# Interface chemistry of a minibinder against an HxlR-type protein

An arginine on one helix of the target meets a loop and two strands of the starting binder, making it the most distinctive residue of the site. The target is an HTH hxlR-type domain-containing protein from Actinomycetota, and its partner is a 66-residue minibinder. All structures here are predicted, and every binding outcome is computed from them rather than measured.

Target sequence: MVRRGRECSVAEALEVVGERWSLLALREIMLGERRFNQIAENTGASRDILAARLRKLVDAGVLEKVQYEAHPPRHEYYPTEAGRALQPLLLGLMAWGDKYVHQGEPPTLWRHACGEVLEPATVCAHCGEPVNAPGTHAIRLGAVR

Starting binder: GYEVIEEIYVPDLDPDEFTWKTPPDKDGFALGEVLAPDKNGEDELSLVAARWDEEKNAWLVKKLKQ

Predicted complex (target, then binder):
């Protein structure tokens, strides 16, 4: 019998953004790139893969496609509210990669509005402690199929 | 030579989505590859001769086969 896995919003999110080229395109848009050619160049994605990933992200409401030229049409890609909400996730992934995968100095640094070089942390909104503090546990689980 | 196996009009293709193989010829068509819909509306990577059609406000895309 083929197992289908646990009902899970992480799995649902991955259906939208869980492809390598989708996340790398979103990274470029966070860095301020808006145009197809620059995103393709900076990610190394083939044009057909990038086109498919951007169309999927637009269809899912993560990006919006905004025309800036008419004949022929040319477009820019802007994050929606849902897209901007992914920025903390991508910065967390970057911090994890910088610490555990990349050798040497981090290739990309961000300056936070507080004036410091950004050090991302994920904390509980109720108490400010790390989300992975001891005692953190699930209290309800999706069904396994 | 190439045989035209399908013609479609696609309004929202950005020129940068094409992988162009040639400049436009005297009729405005350039050879390239692009992700374009098939007859069912599903995206399909295709070898094409394509030009922007001002009257239709769309790309005229001629899908090709060798």
């Amino acid at each position: 019998m083929v197992r289908r896995g646990r009902e899970c919003s992480v799995a649902e999110a991955l259906e939208v953004v869980g492809e390598r080229w989708s996340l790398l395109a979103l990274r470029e848009i966070m860095l301020g790139e808006r145009r197809f050619n620059q995103i393709a160049e900076n990610t190394g994605a083939s044009r057909d893969i990038l086109a498919a990933r951007l169309r999927k992200l637009v269809d899912a409401g993560v990006l919006e496609k905004v025309q800036y030229e008419a004949h022929p049409p040319r477009h820019e890609y802007y994050p929606t509210e849902a897209g901007r909400a992914l920025q903390p996730l991508l910065l967390g992934l970057m911090a994890w990669g910088d610490k555990y995968v990349h050798q040497g100095e981090p290739p990309t640094l961000w300056r936070h509005a507080c004036g410091e070089v950004l050090e991302p942390a994920t904390v509980c909104a109720h108490c400010g402690e790390p989300v992975n503090a001891p005692g953190t546990h699930a209290i309800r689980l999706g069904a396994v199929r | 030579g190439y045989e035209v196996i399908e013609e479609i009009y696609v309004p929202d293709l950005d020129p940068d989505e094409f992988t162009w193989k040639t400049p436009p010829d005297k009729d405005g068509f350039a050879l390239g590859e692009v992700l374009a819909p098939d007859k069912n509306g599903e995206d399909e990577l295709s070898l094409v001769a394509a030009r922007w059609d001002e009257e239709k406000n769309a790309w005229l895309v001629k899908k090709l086969k060798q």

That arginine, R55, belongs to a helical surface that includes target F36, N37, R47, D48, A51 and A52. The target also presents K65, R74, H75 and Y77 on strands, and H71, P72 and P73 on a loop. Each round edits the current lead, the best design up to that point.

## The rim beside the target's proline loop

Round 1 makes the binder edits L13A and E54A. L13 grazes target R55 and P73, and E54 lightly touches target H71. When these edits enter the starting design, predicted binding declines sharply. No reliable pose emerges, so the cause is uncertain, although the original side chains may help shape their loops.

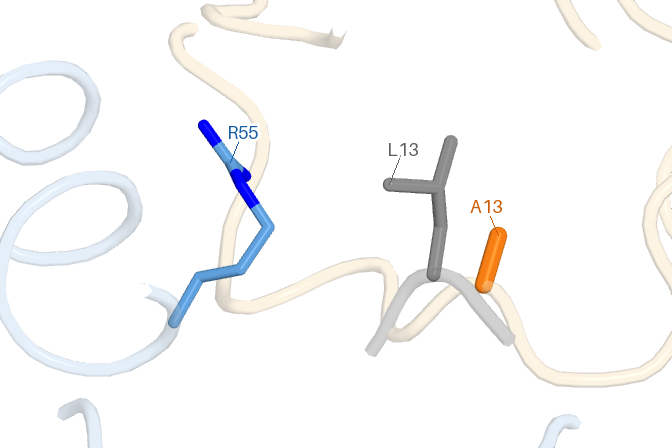
Binder edit L13A near target R55, with the old side chain gray, the new one orange and the target residue blue. These views use one predicted model apiece and draw its polar contacts as dashes; some don't hold up in repeat predictions, and the text doesn't count them.

Round 2 makes P11K, replacing a binder loop proline that only brushes target P73. Predicted affinity turns out higher, and the variant becomes the current lead. The lysine touches P73 just as lightly, so direct contact does not explain the gain. Removing the proline may let the adjoining acidic loop settle more comfortably.

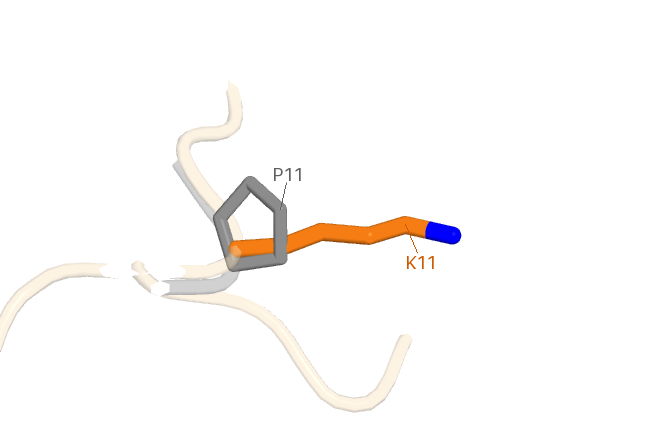
Binder edit P11K, with no target residue near enough to draw.

## The binder's strands and acidic loop

Round 3 makes D38N in the binder's second strand, where the aspartate has no lasting target contact. Its effect on modelled binding is a large reduction. N38 also stays clear of the target, but binder D43 stops packing against target R55, suggesting an indirect effect in this sequence background.

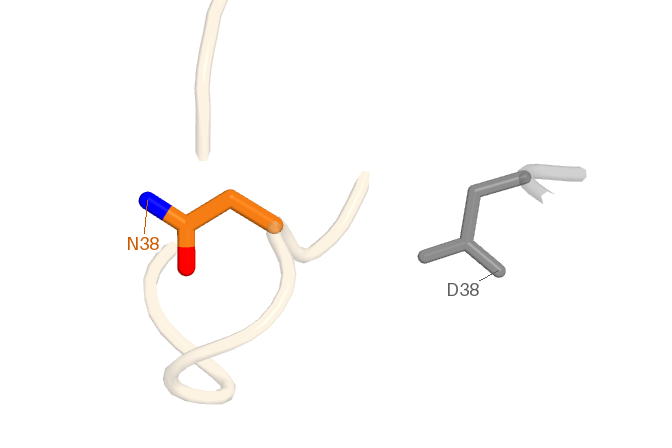
Binder edit D38N, with the earlier binder superimposed on the new pose.

Round 4 combines F18M and N57S. Binder F18 skims target R47, and binder N57 hydrogen-bonds to target H71. The predicted consequence for complex formation is a large loss. M18 gains a backbone hydrogen bond to R47, while S57 keeps only faint contact with H71. The binder's acidic loop also rearranges: E17 moves its salt bridge from target R55 to K65, D14 trades a salt bridge with target R74 for a hydrogen bond to H75, and D16 shifts its packing from target F36 to R74. These exchanges may be poor substitutes, though neither edit is isolated.

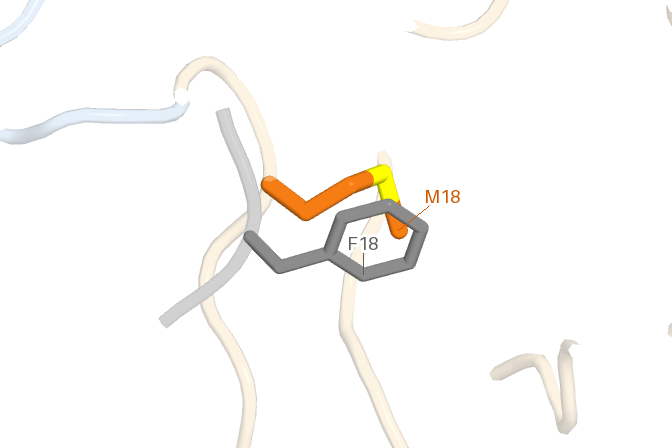
Binder edit F18M, with no target residue within drawing range.

Round 5 brings together K11F, D12T and E17L. Binder K11 brushes target P73, while D12 forms a salt bridge with target K65 and a hydrogen bond with target H75. Binder E17 rests against target F36 and pairs with R55. When the edits are introduced, predicted binding falls steeply. The complex cannot be placed with confidence. Removing acids that face basic residues is a plausible cause, but the phenylalanine may contribute.

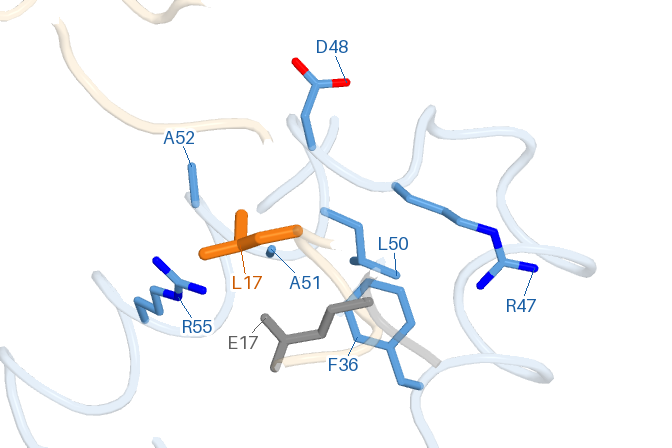
Binder edit E17L, overlaid on the earlier pose near target F36, R47, A51 and R55.

Round 6 pairs L35F with E54H. Binder L35, on the second strand, lies against target A51, A52 and R55 and makes a backbone hydrogen bond to R55. Binder E54 just reaches target H71. Computed affinity turns out much lower, and the model gives no dependable pose. An aromatic ring may be too bulky for this close approach to the helix, although the histidine's share is unknown.

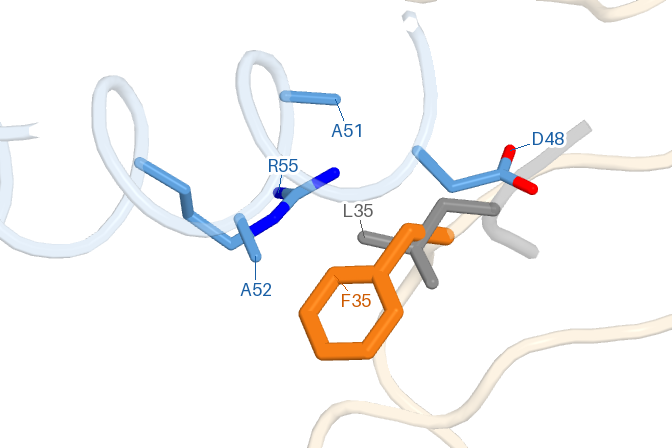
Binder edit L35F beside target D48, A51, A52 and R55.

Round 7 makes K11V and D16S. Binder K11 has only its glancing contact with target P73. Binder D16 nestles against target F36 and N37, hydrogen-bonds to N37, makes a backbone hydrogen bond to R47 and forms a salt bridge with R74. Relative to the current lead, the variant greatly reduces expected binding. Its contacts cannot be assigned reliably. Serine is shorter and uncharged, so it probably cannot sustain the aspartate's network, but the valine is not tested alone.

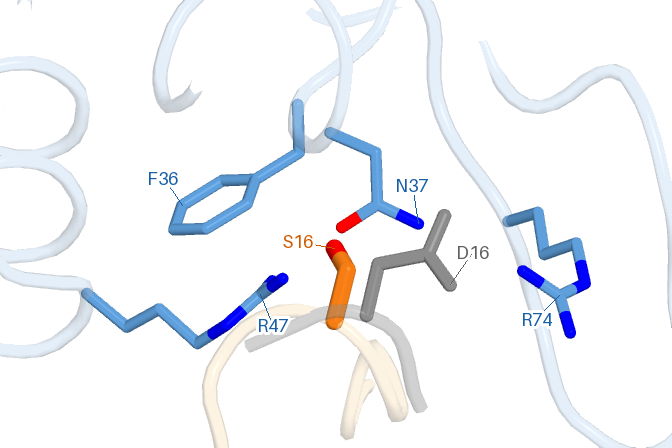
Binder edit D16S, overlaid on the earlier pose with target F36, N37, R47 and R74.

Round 8 introduces D12N and L13R. Binder D12 pairs with target K65 and hydrogen-bonds to H75, while binder L13 grazes target R55 and P73. The predicted consequence for complex formation is essentially no difference, and the current lead stays. N12 gives up its polar contacts and merely brushes R55, and R13 puts a positive charge near that same arginine. Binder D14 loses its salt bridge to target R74 but packs against and hydrogen-bonds to H75. Binder E17 takes over contact with target A51 from binder L35, which also loses its backbone bond to R55. The gains may offset the losses.

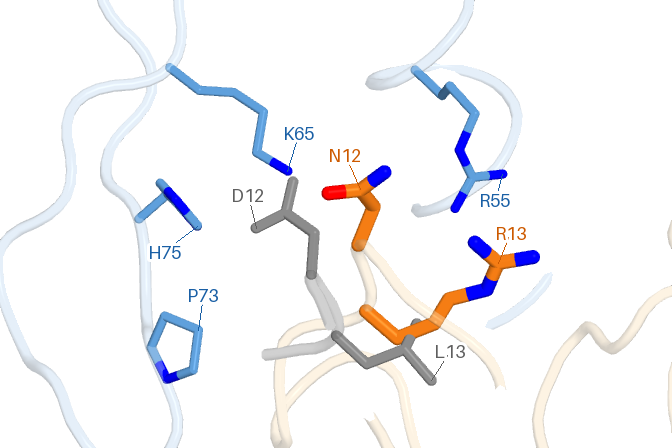
Binder edits D12N and L13R among target R55, K65, P73 and H75.

## The third strand and outlying loops

Round 9 combines L45R and E54T. Binder L45, on the third strand, sits against target D48, and binder E54 skims target H71. When both edits enter the current lead, modelled binding declines severely, leaving no trustworthy pose. Arginine might seem a natural partner for D48, but the position may need compact packing more than opposite charge. Losing E54 could also matter, since every variant that replaces it fares poorly.

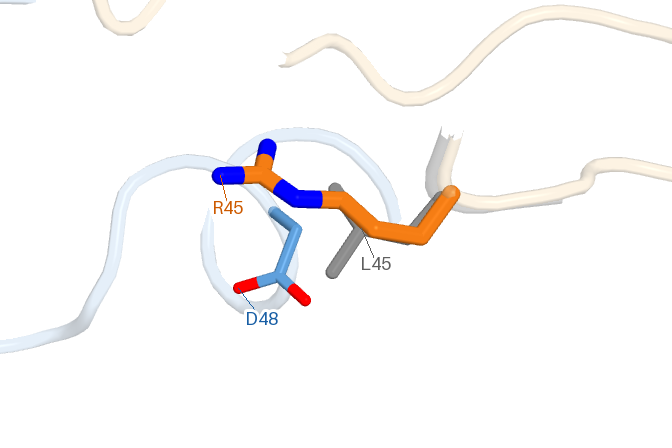
Binder edit L45R next to target D48.

Round 10 makes P23K and F29L at binder loop positions without sustained target contact. Predicted affinity turns out higher, and both edits join P11K in the current lead. Neither new residue engages the target, so the contacts offer no explanation. An effect on the binder's own conformation is possible.

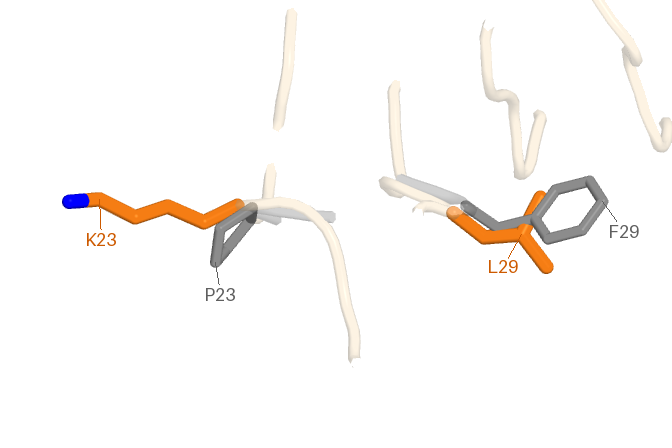
Binder edits P23K and F29L, with no target residue close enough to show.

## Contacts along the target's helices and strands

Round 11 makes F18L, L45K and W52Y. Binder F18 lightly touches target R47, binder L45 meets target D48, and binder W52 lies across target H71, P72 and P73. Together the edits reduce computed binding by a wide margin. No convincing pose remains. Proline rings pack well against broad aromatic faces, so tyrosine may cover the loop less effectively than tryptophan, though the other edits could equally be responsible.

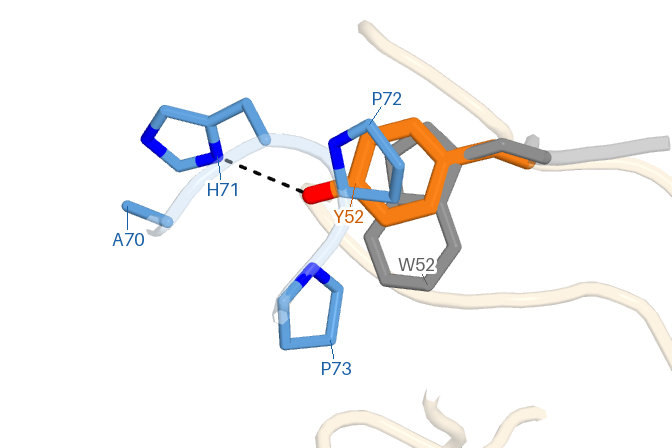
Binder edit W52Y beside target A70, H71, P72 and P73.

Round 12 pairs D14H with D43Q. Binder D14 leans on target R74 and hydrogen-bonds to the backbone of H75. Binder D43 packs against target R55 and forms a salt bridge with it. For complex formation, the prediction is a heavy loss. The binder's placement becomes uncertain, plausibly because each edit removes a negative charge beside a target arginine.

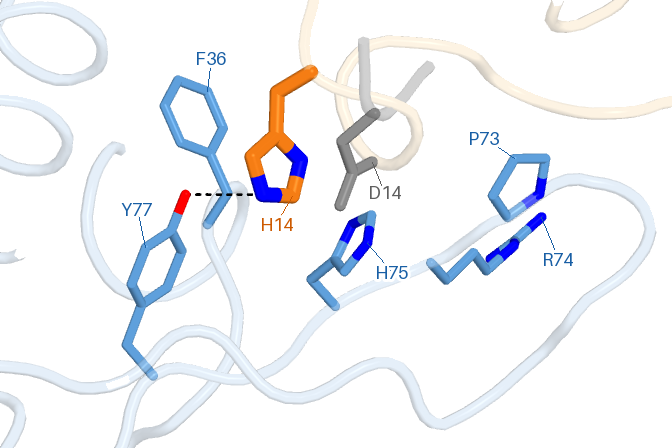
Binder edit D14H near target F36, P73, R74, H75 and Y77.

Round 13 introduces D14N, F18M and L45G. Binder D14 engages target R74 and H75, binder F18 grazes target R47, and binder L45 rests on target D48. With these edits in place, predicted binding drops sharply, and no pose is well supported. Asparagine keeps the aspartate's shape without its charge, while glycine removes a packing side chain and tends to destabilize strands. Either could contribute, as could the methionine.

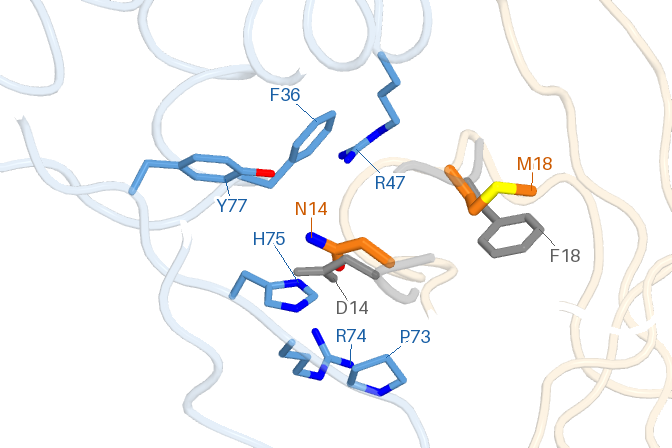
Binder edits D14N and F18M, overlaid on the earlier pose near target F36, R47, R74 and H75.

Round 14 makes E17I, F18V and L45I. Binder E17 contacts target F36 and pairs with R55, while binder F18 and L45 meet target R47 and D48 as before. Expected affinity turns out far lower. I17 still packs against F36, I45 still meets D48, and V18 gains a backbone hydrogen bond to R47. However, the salt bridge from position 17 disappears, binder D12 releases target K65 and H75, and binder D14 stops packing against target R74 while gaining a hydrogen bond to H75. The retained packing apparently cannot make up for the disturbed charge pairs.

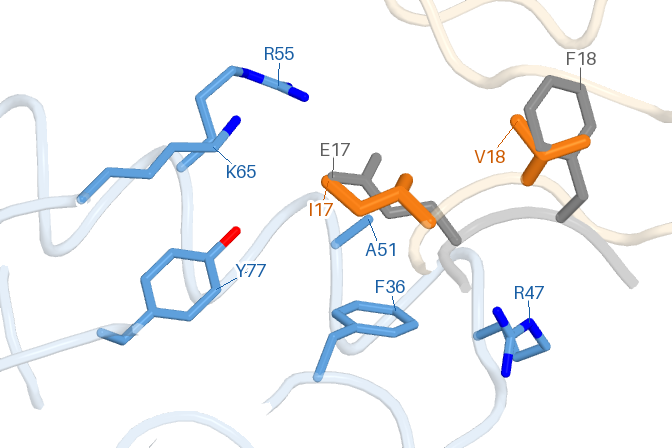
Binder edits E17I and F18V among target F36, R47, A51, R55, K65 and Y77.

Round 15 combines L13F and W52Y. Binder L13 brushes target R55 and P73, and binder W52 covers target H71, P72 and P73. The variant greatly reduces modelled binding and has no reliable pose. Another loss involving W52Y is consistent with a preference for the larger ring, but L13F prevents a clean attribution.

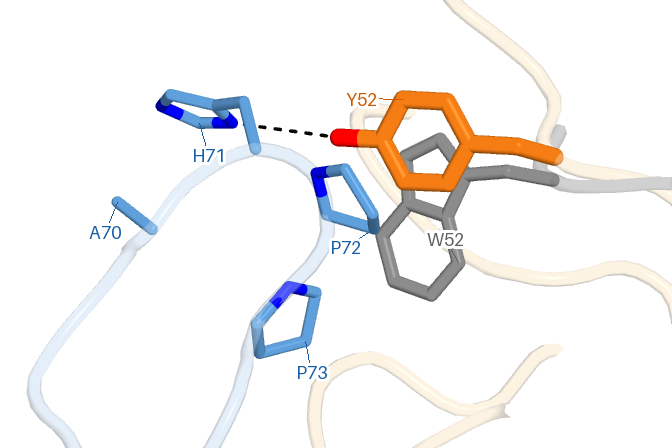
Binder edit W52Y with target residues A70 through P73.

## The central arginine and the periphery

Round 16 makes D43R alone, replacing the binder aspartate that lies against target R55 and pairs with its charge. The predicted consequence for complex formation is a loss. R43 still packs against R55, but now brings like charges together. Binder E17 switches its salt bridge from target R55 to K65. Binder D12 does the reverse, also exchanging its hydrogen bond to target H75 for a backbone bond to K65. Repulsion probably drives the decline, with the rearranged acids perhaps cushioning it.

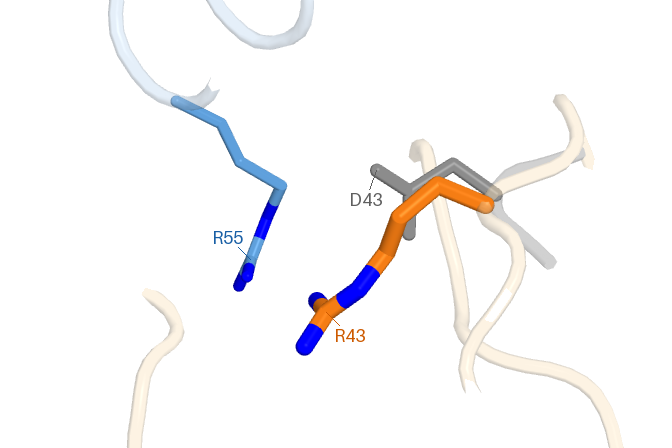
Binder edit D43R beside target R55.

Round 17 introduces T22S in a binder loop, with A36V and D38N in the second strand. None of the original residues has persistent target contact. When these edits enter the current lead, predicted binding improves, and all three are kept. The new residues also stay off the target, leaving the gain unexplained by contacts. D38N is strongly unfavorable alone in round 3, so its effect appears to depend on the accompanying edits or on those kept from round 10.

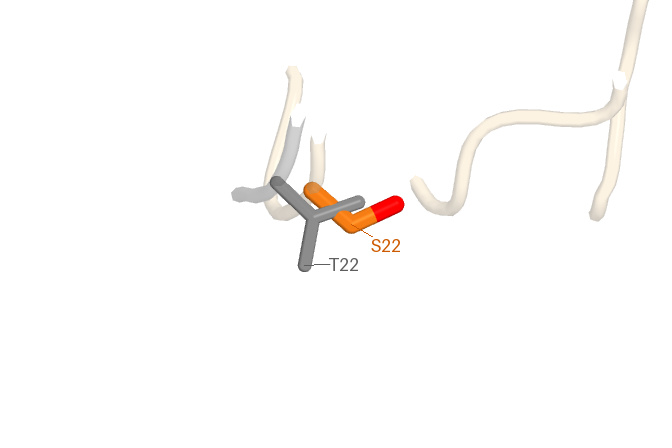
Binder edit T22S, with no target residue near enough to appear.

## The whole interface

The best design is the round 17 variant, carrying P11K, T22S, P23K, F29L, A36V and D38N. Its predicted binding is far better than that of the starting design, and its interface is modelled with confidence.

Final binder: GYEVIEEIYVKDLDPDEFTWKSKPDKDGLALGEVLVPNKNGEDELSLVAARWDEEKNAWLVKKLKQ

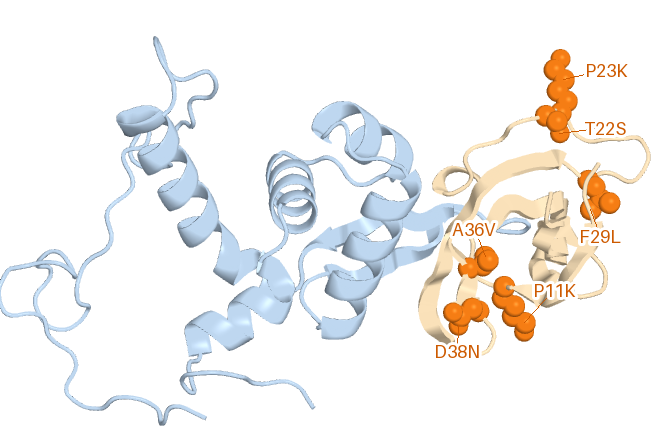
The final complex, with the target pale blue, the binder pale orange and side chains that differ from the start as orange spheres.

The predictions favor acidic binder side chains facing the target's arginines: D14 and D16 at R74, and E17 and D43 at R55. Binder D14 also holds the backbone of target H75, and binder D16 ties together target F36, N37 and R47. The pairing of binder D12 with target K65 looks more negotiable, since it is lost without a clear penalty in round 8.

Around these charges, the models favor leucines at binder positions 35 and 45, against the target helix from D48 to R55. They also favor ring surfaces, from binder P15, W52 and W59, against the target's proline loop, with binder N57 hydrogen-bonding to target H71.

The predictions argue against reversing the charge of binder D43. Less directly, because those edits come in groups, they discourage neutralizing the arginine-facing acids, making L35 aromatic, shrinking W52, or replacing F18, L45 or E54. Every predicted gain keeps the main contact residues and comes from positions with little or no target contact, although edits at such positions can also be costly.